# Antibody variants against an Azospirillum DUF3606 protein

The target is a DUF3606 domain-containing protein from Azospirillum.

Target sequence: MEHDDMTKKKGGELEIIARQFGFARDQLSAVADRMERAGFGDLAGEVRLLAGSAQFFLGEFERERGNAPTVEA

Starting antibody Fv, numbered sequentially along each chain: VH: QVQLQESGPGLVKPSETLSLTCTVSGYSSRRLALWGWIRQPPGKGLEWIGSILTLGITFYNPSLKTRVTISVDTSKNQFSLKLSSVTAADTAVYYCARVKQYWNPGSGHLVAYFDIWGQGTMVTVSS VL: QSALTQPPSASGSPGQSVTISCTGTSSNIGGGAYVSWYQQHPGKAPKLMIYEDSKRASGVPDRFSGSKSGNTASLTVSGLQAEDEADYYCSSIDSSNNAVFGGGTKLTVL

Structure prediction before any mutation:
Amino acid sequence: MEHDDMTKKKGGELEIIARQFGFARDQLSAVADRMERAGFGDLAGEVRLLAGSAQFFLGEFERERGNAPTVEA
Amino acid sequence: QVQLQESGPGLVKPSETLSLTCTVSGYSSRRLALWGWIRQPPGKGLEWIGSILTLGITFYNPSLKTRVTISVDTSKNQFSLKLSSVTAADTAVYYCARVKQYWNPGSGHLVAYFDIWGQGTMVTVSS
Amino acid sequence: QSALTQPPSASGSPGQSVTISCTGTSSNIGGGAYVSWYQQHPGKAPKLMIYEDSKRASGVPDRFSGSKSGNTASLTVSGLQAEDEADYYCSSIDSSNNAVFGGGTKLTVL
């Protein structure tokens, strides 16, 4: 029982991390869109690169935690 | 206008390390960018090796990950490839490229493509 | 298998249209992953032609067009010219966000 509870606790934490990572990626994309509309197009492009890199990293995290590669990211 | 140029030895002995440098011009070293390495064996197709963000974060093709190191030297506007333990199968033209990468919130998919390429440099692995 | 499948060759006469296919799986193209296309003349570096399935890169003539349906992306070259004779590669991202390329198609202008 205690070992199962610790495993479920760890599993729940990994899911929270994945969701928070996806949220951060989406916020960077949203910020970049606002920056572009505000006339900061060059800097918006660099922020979009950060969003894309975050997605790449989320894919790496999902693979390392034992999930099969997923396109849902 | 951004330009990329590969440099390094054209001949490498088996079991040694292949080492190449890409020199970037027309782009400020203070700007965030994503740089990639792609190779093409003679008469064959293209294979992505890996990429590096200006801050030093790397992304590697899993099939090569254990043998690949990509690094950046912003003071020289350069990034580099090291591929260890080479064999004849590593004989190829090696290209450096700029990677455009961003998240498309409408589709929920990552966009990635190589918009600027160096001219390529042939590396032969031979005894 | 995350590889993208292209026919090894294609051909057409000047002025005709040719379509080159790029077939993936549910883990890449079939899952909605974007496709880019590259042209490569002998001894030269690849050149970006199409990104985001159908957007032309700067300076690429509008006779080059891209599309995607299901597991298959297509590059169509209309008004075929001698200079279009080259190798063409598709590329996408697999389910782990790694770049993958098709095997290439040699386009011959007859």

All structures and outcomes here are computational predictions, and none has been checked by experiment.

## CDR-H2 and CDR-L1

The starting design, our first template, has no reliable pose and so no assignable contacts. What do VH Leu53Ala, VH Phe59His and VL Ser26Asp do together?

Prediction: The variant scores level with the template, which stays. A shorter side chain, a more polar ring and an added negative charge still leave the pose uncertain.

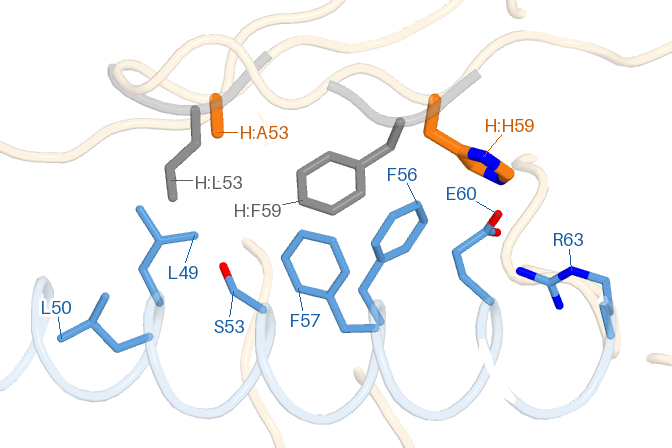
VH Phe59His and Leu53Ala near target Leu49, Leu50, Ser53, Phe56 and Phe57, with old side chains gray, new ones orange and target residues blue. The close-ups each come from a single predicted structure, whose polar contacts are dashed; the text follows the consensus of the predictions, so the two can differ.

On the same template, where VH Phe59 has no defined partner, what does Phe59Tyr do alone?

Prediction: It is predicted to improve binding and becomes the template. A credible pose appears, with Tyr59 lying against target Phe56 and hydrogen bonding to target Ser53. The added hydroxyl may help position the ring.

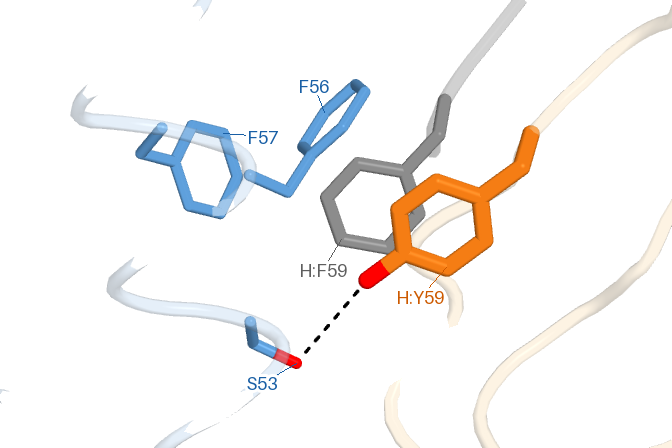
VH Phe59Tyr with target Ser53, Phe56 and Phe57.

## CDR-H3 and its neighbours

VH Gln101 rests on target Gly52, VH Pro105 touches target Asp26 and Ser29, and VH Gly108 has no consistent partner. How does a variant with Gln101Met, Pro105Leu and Gly108Arg fare?

Prediction: It scores above the template, and all three replacements carry forward. Met101 meets target Gly52 and Ser53, Leu105 meets target Asp26 and Ala30, and VH Leu110 now reaches target Gln55. Arg108 forms a salt bridge with target Asp26, despite lying near the like charge of target Arg25. Extra packing and charge pairing could both contribute, but their shares cannot be separated.

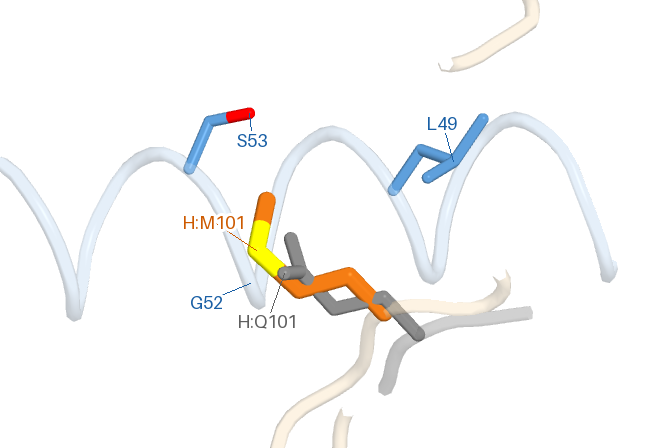
VH Gln101Met with target Leu49, Gly52 and Ser53.

VH Leu32 touches target Glu46, Leu49 and Leu50, with a backbone hydrogen bond to Glu46. VH Trp103 lies against target Arg25, Ser29, Ala51 and Gln55, and hydrogen bonds to Asp26 and, through backbone, Ser29. What follows from Leu32Phe with Trp103Gly?

Prediction: The pair is predicted to impair binding severely and is discarded. No dependable pose remains. Glycine removes a broad contact surface and phenylalanine may crowd its site, so either could be responsible.

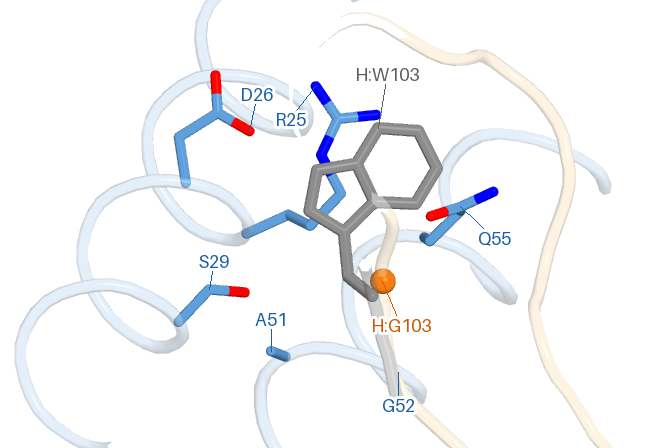
VH Trp103Gly with target Arg25, Asp26, Ser29, Ala51, Gly52 and Gln55.

VH Tyr102 leans on target Arg48, while VH Ala112 makes no lasting contact. What is the effect of Tyr102Ser with Ala112Ile?

Prediction: This variant comes out ahead in the prediction and becomes the template. Ser102 still touches target Arg48, and Ile112 grazes target Phe56. VH Met101 and Leu110 also gain contact with Phe56, while Met101 leaves target Ser53. A nonpolar cluster around that ring may explain the gain, though neither replacement is tested alone.

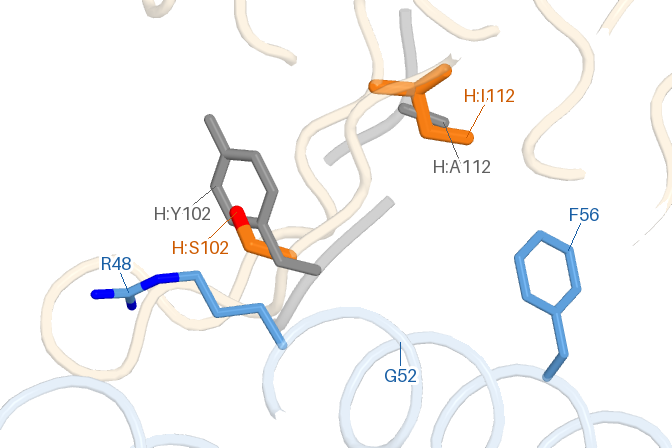
VH Tyr102Ser and Ala112Ile with target Arg48, Gly52 and Phe56.

VH Trp103 now touches target Arg25, Ser29 and Gln55 and retains its hydrogen bonds to Asp26 and Ser29. How does Trp103Tyr compare?

Prediction: It scores below the template and is dropped. Tyr103 keeps target Arg25, Gln55 and the backbone bond to Ser29, but loses the packing on Ser29 and the bond to Asp26. Tryptophan's larger ring system and its NH donor probably fit this site more fully.

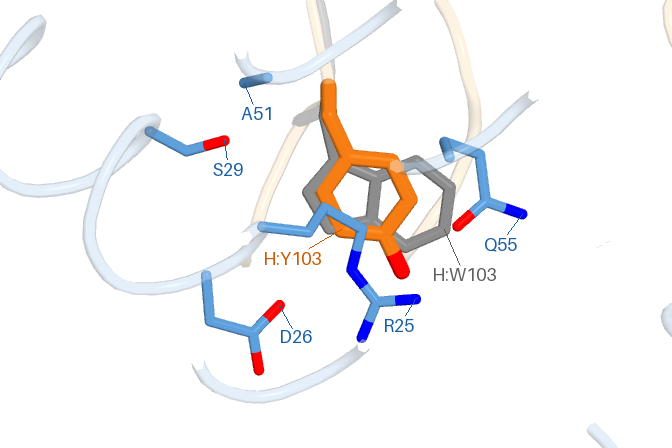
VH Trp103Tyr with target Arg25, Asp26, Ser29, Ala51 and Gln55.

VH Leu110 sits against target Gly52, Gln55 and Phe56. What happens with Leu110Phe?

Prediction: It is predicted to diminish binding, so leucine stays. Phe110 holds target Gly52 and Gln55 but misses Phe56. VH Met101 exchanges target Leu49 and Phe56 for Ser53, and VH Leu105 loses target Ser29. The bulky ring seems to unsettle the packing of the surrounding loop.

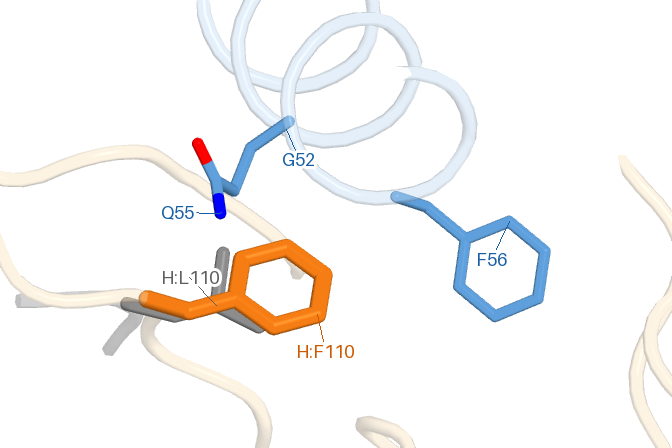
VH Leu110Phe with target Gly52, Gln55 and Phe56.

VH Ala33 only brushes target Leu49, and VH Met101 spans target Leu49, Gly52 and Phe56. What comes of Ala33Phe with Met101Tyr?

Prediction: The variant falls far behind in the prediction, and the template is kept. The pose becomes uncertain. There may be too little room for these rings against the target helix, but neither can be singled out.

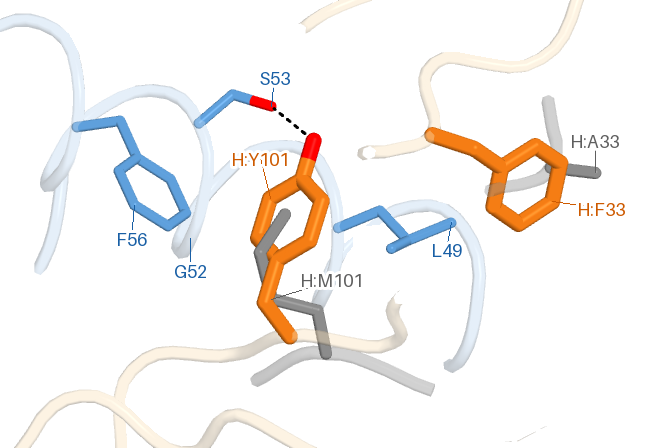
VH Met101Tyr and Ala33Phe with target Leu49, Gly52, Ser53 and Phe56.

## Contacts along the target helices

VH Arg31 packs against target Glu46 and forms a salt bridge with it. What does Arg31Tyr change?

Prediction: Predicted binding is essentially unchanged, and arginine stays. Tyr31 touches target Leu43 and Glu46 and makes a backbone hydrogen bond to Glu46. The salt bridge goes, as does the packing of VH Leu32 on target Glu46 and Leu49. Gains and losses apparently cancel.

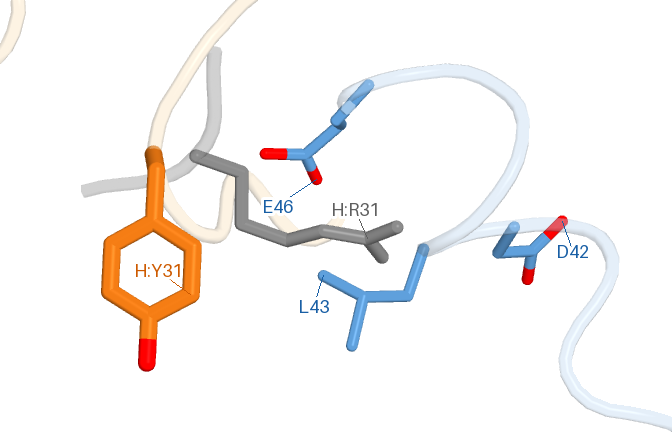
VH Arg31Tyr with target Asp42, Leu43 and Glu46.

In the current template, the only steady partner of VH Tyr59 is target Phe56. How does Tyr59Met perform?

Prediction: It is predicted to impair binding and is set aside. Met59 still reaches target Phe56, but VH Met101 and Leu110 no longer do. A flexible chain may support this cluster less well than tyrosine's rigid ring.

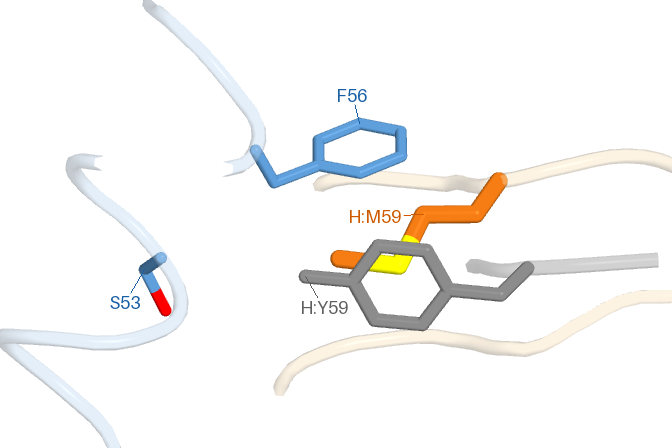
VH Tyr59Met with target Ser53 and Phe56.

VH Trp103 contacts target Arg25, Asp26, Ser29 and Gln55 through packing and hydrogen bonds. What is the result of Trp103Asn?

Prediction: The variant scores far below the template and is rejected, with no trustworthy pose. Asparagine can donate hydrogen bonds but lacks tryptophan's reach and flat surface. Given the milder loss with tyrosine, aromatic size probably matters here.

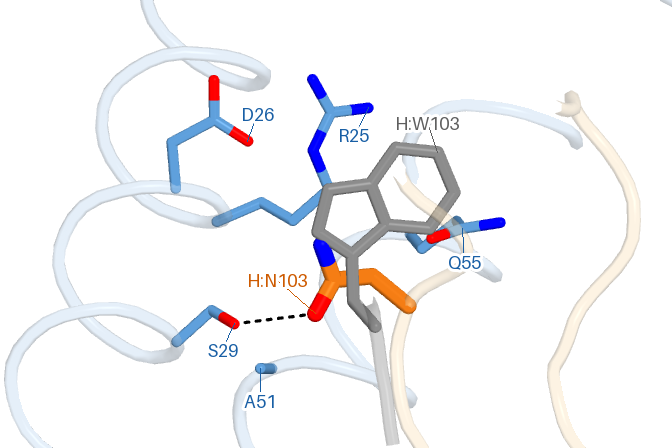
VH Trp103Asn with target Arg25, Asp26, Ser29, Ala51 and Gln55.

VH Leu32 engages target Glu46, Leu49 and Leu50, VH Leu53 touches target Leu49, and VH Leu105 covers target Asp26, Ser29 and Ala30. Where do Leu32Tyr, Leu53Lys and Leu105Gly together leave the design?

Prediction: They are predicted to diminish binding greatly, and none is kept. The complex has no reliable arrangement. Added bulk, a charge beside target Leu49 and a missing side chain are all plausible causes that this variant cannot distinguish.

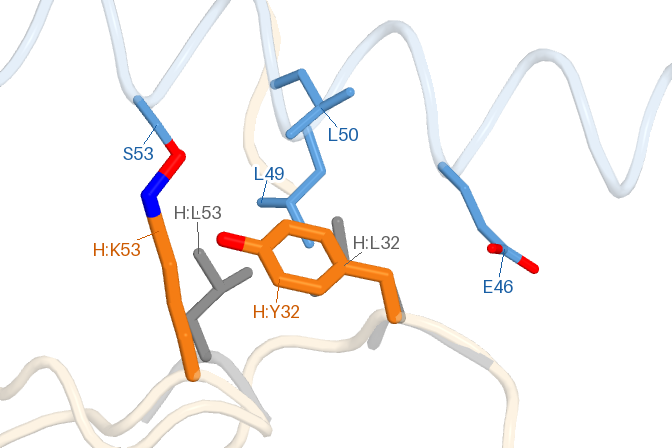
VH Leu32Tyr and Leu53Lys with target Glu46, Leu49, Leu50 and Ser53.

## Around target Phe56

The ring of VH Tyr59 rests on target Phe56. What does Tyr59Leu do?

Prediction: It comes out behind in the prediction, and tyrosine remains. Leu59 keeps the contact with target Phe56, while VH Leu32 stops packing on target Glu46. A change in another loop suggests that the antibody sits a little differently.

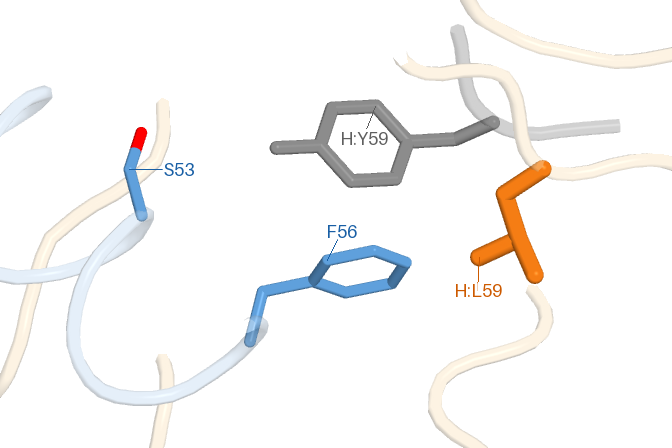
VH Tyr59Leu with target Ser53 and Phe56.

With VH Tyr59 again starting against target Phe56, how does the shorter, branched side chain of Tyr59Val fare?

Prediction: The variant scores below the template and is not adopted. Val59 touches target Phe56, but VH Leu32 loses its backbone hydrogen bond to target Glu46. As with methionine and leucine, nonpolar contact alone seems unable to stand in for tyrosine.

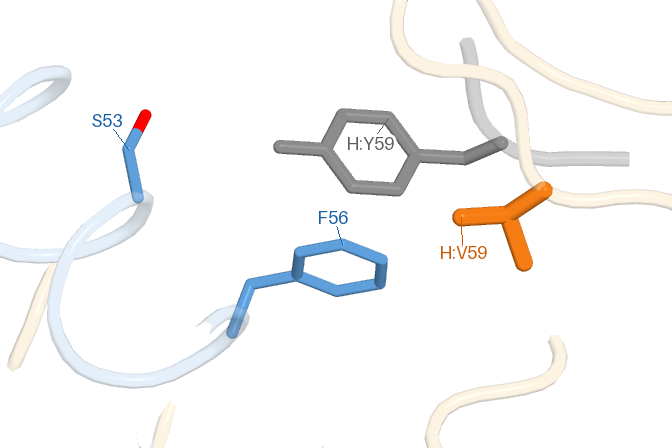
VH Tyr59Val with target Ser53 and Phe56.

VH Leu110 contacts target Gly52, Gln55 and Phe56. What about its isomer, in Leu110Ile?

Prediction: The two score about the same, and the template keeps leucine. Ile110 has the same partners. Considered alongside phenylalanine, this suggests that the site suits a medium aliphatic side chain with either branching pattern.

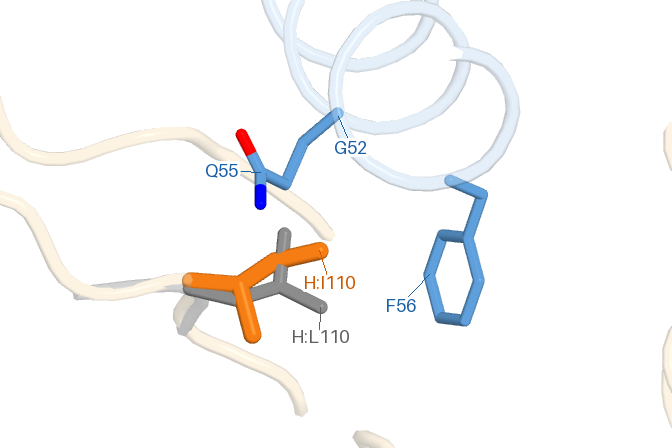
VH Leu110Ile with target Gly52, Gln55 and Phe56.

VL Asn97, in CDR-L3, also presses against target Phe56. What is the effect of Asn97Gly?

Prediction: It is predicted to boost binding and joins the template. Gly97 makes only glancing contact with target Phe56, so the contacts do not explain the gain. Removing a polar amide from beside the ring, or letting the loop relax, might help.

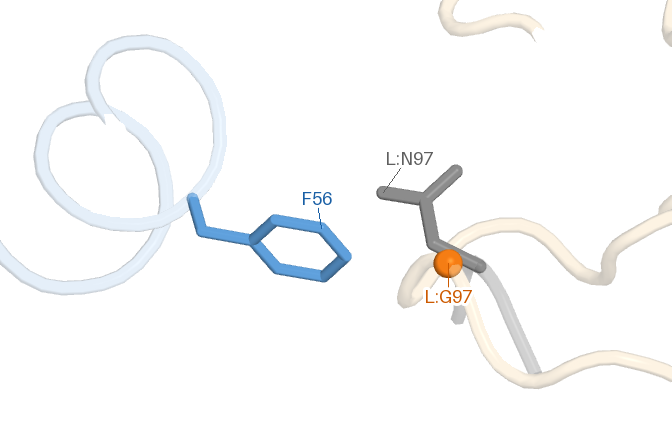
VL Asn97Gly with target Phe56.

In this template, VH Tyr59 still lies on target Phe56. What follows from Tyr59Asp?

Prediction: The variant scores far below the template and is discarded. Asp59 finds no stable partner, and VH Met101, Leu110 and Ile112 all lose target Phe56. A short, charged side chain is probably costly beside this nonpolar cluster, where it must shed water with little in return.

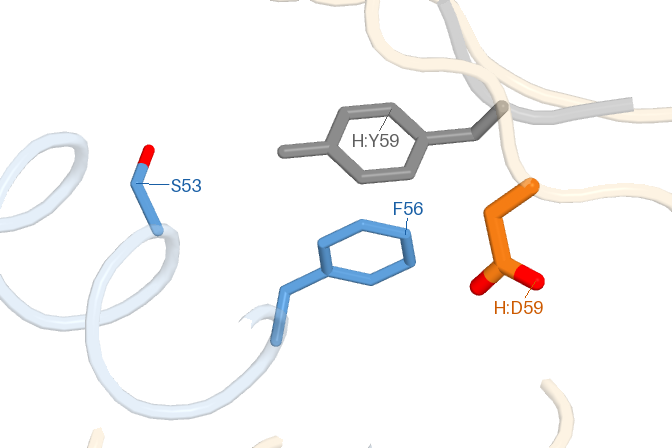
VH Tyr59Asp with target Ser53 and Phe56.

## What the target wants

The best design is the template reached with VL Asn97Gly, which also carries VH Phe59Tyr, Gln101Met, Tyr102Ser, Pro105Leu, Gly108Arg and Ala112Ile. It scores far above the start and has a confidently predicted interface.

Its sequence: VH: QVQLQESGPGLVKPSETLSLTCTVSGYSSRRLALWGWIRQPPGKGLEWIGSILTLGITYYNPSLKTRVTISVDTSKNQFSLKLSSVTAADTAVYYCARVKMSWNLGSRHLVIYFDIWGQGTMVTVSS VL: QSALTQPPSASGSPGQSVTISCTGTSSNIGGGAYVSWYQQHPGKAPKLMIYEDSKRASGVPDRFSGSKSGNTASLTVSGLQAEDEADYYCSSIDSSGNAVFGGGTKLTVL

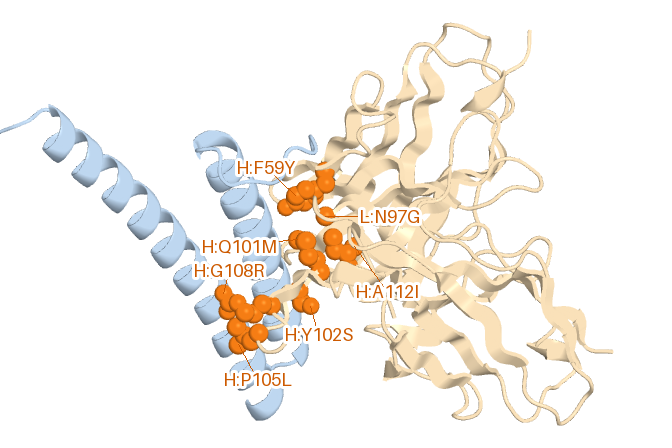
The whole final complex, with the target pale blue, the antibody pale orange and side chains that differ from the start as orange spheres.

The predictions favor a nonpolar enclosure around target Phe56, built from VH Tyr59, Met101, Leu110 and Ile112, with glycine preferred to asparagine at VL 97. Tyrosine does best of the residues tried at VH 59, and VH 110 accepts leucine or isoleucine. Nearby, VH Leu32, Leu34, Leu53 and Met101 cover target Leu49, and VH Ile57 meets target Phe57. Target Glu46 pairs with VH Arg31, though tyrosine serves about equally well there.

At target Arg25, Asp26 and Ser29, the predictions favor tryptophan at VH 103 for its broad surface and hydrogen bonding. VH Leu105 and the salt bridge from VH Arg108 accompany it, and a small VH Ser102 suffices beside target Arg48, although these arrived only in combinations.

The predictions argue against shrinking VH Trp103, placing an aliphatic or especially an acidic side chain at VH 59, and putting phenylalanine at VH 110. Rings at VH 32, 33 or 101 and lysine at VH 53 also call for caution, with the caveat that each was tried only alongside other replacements.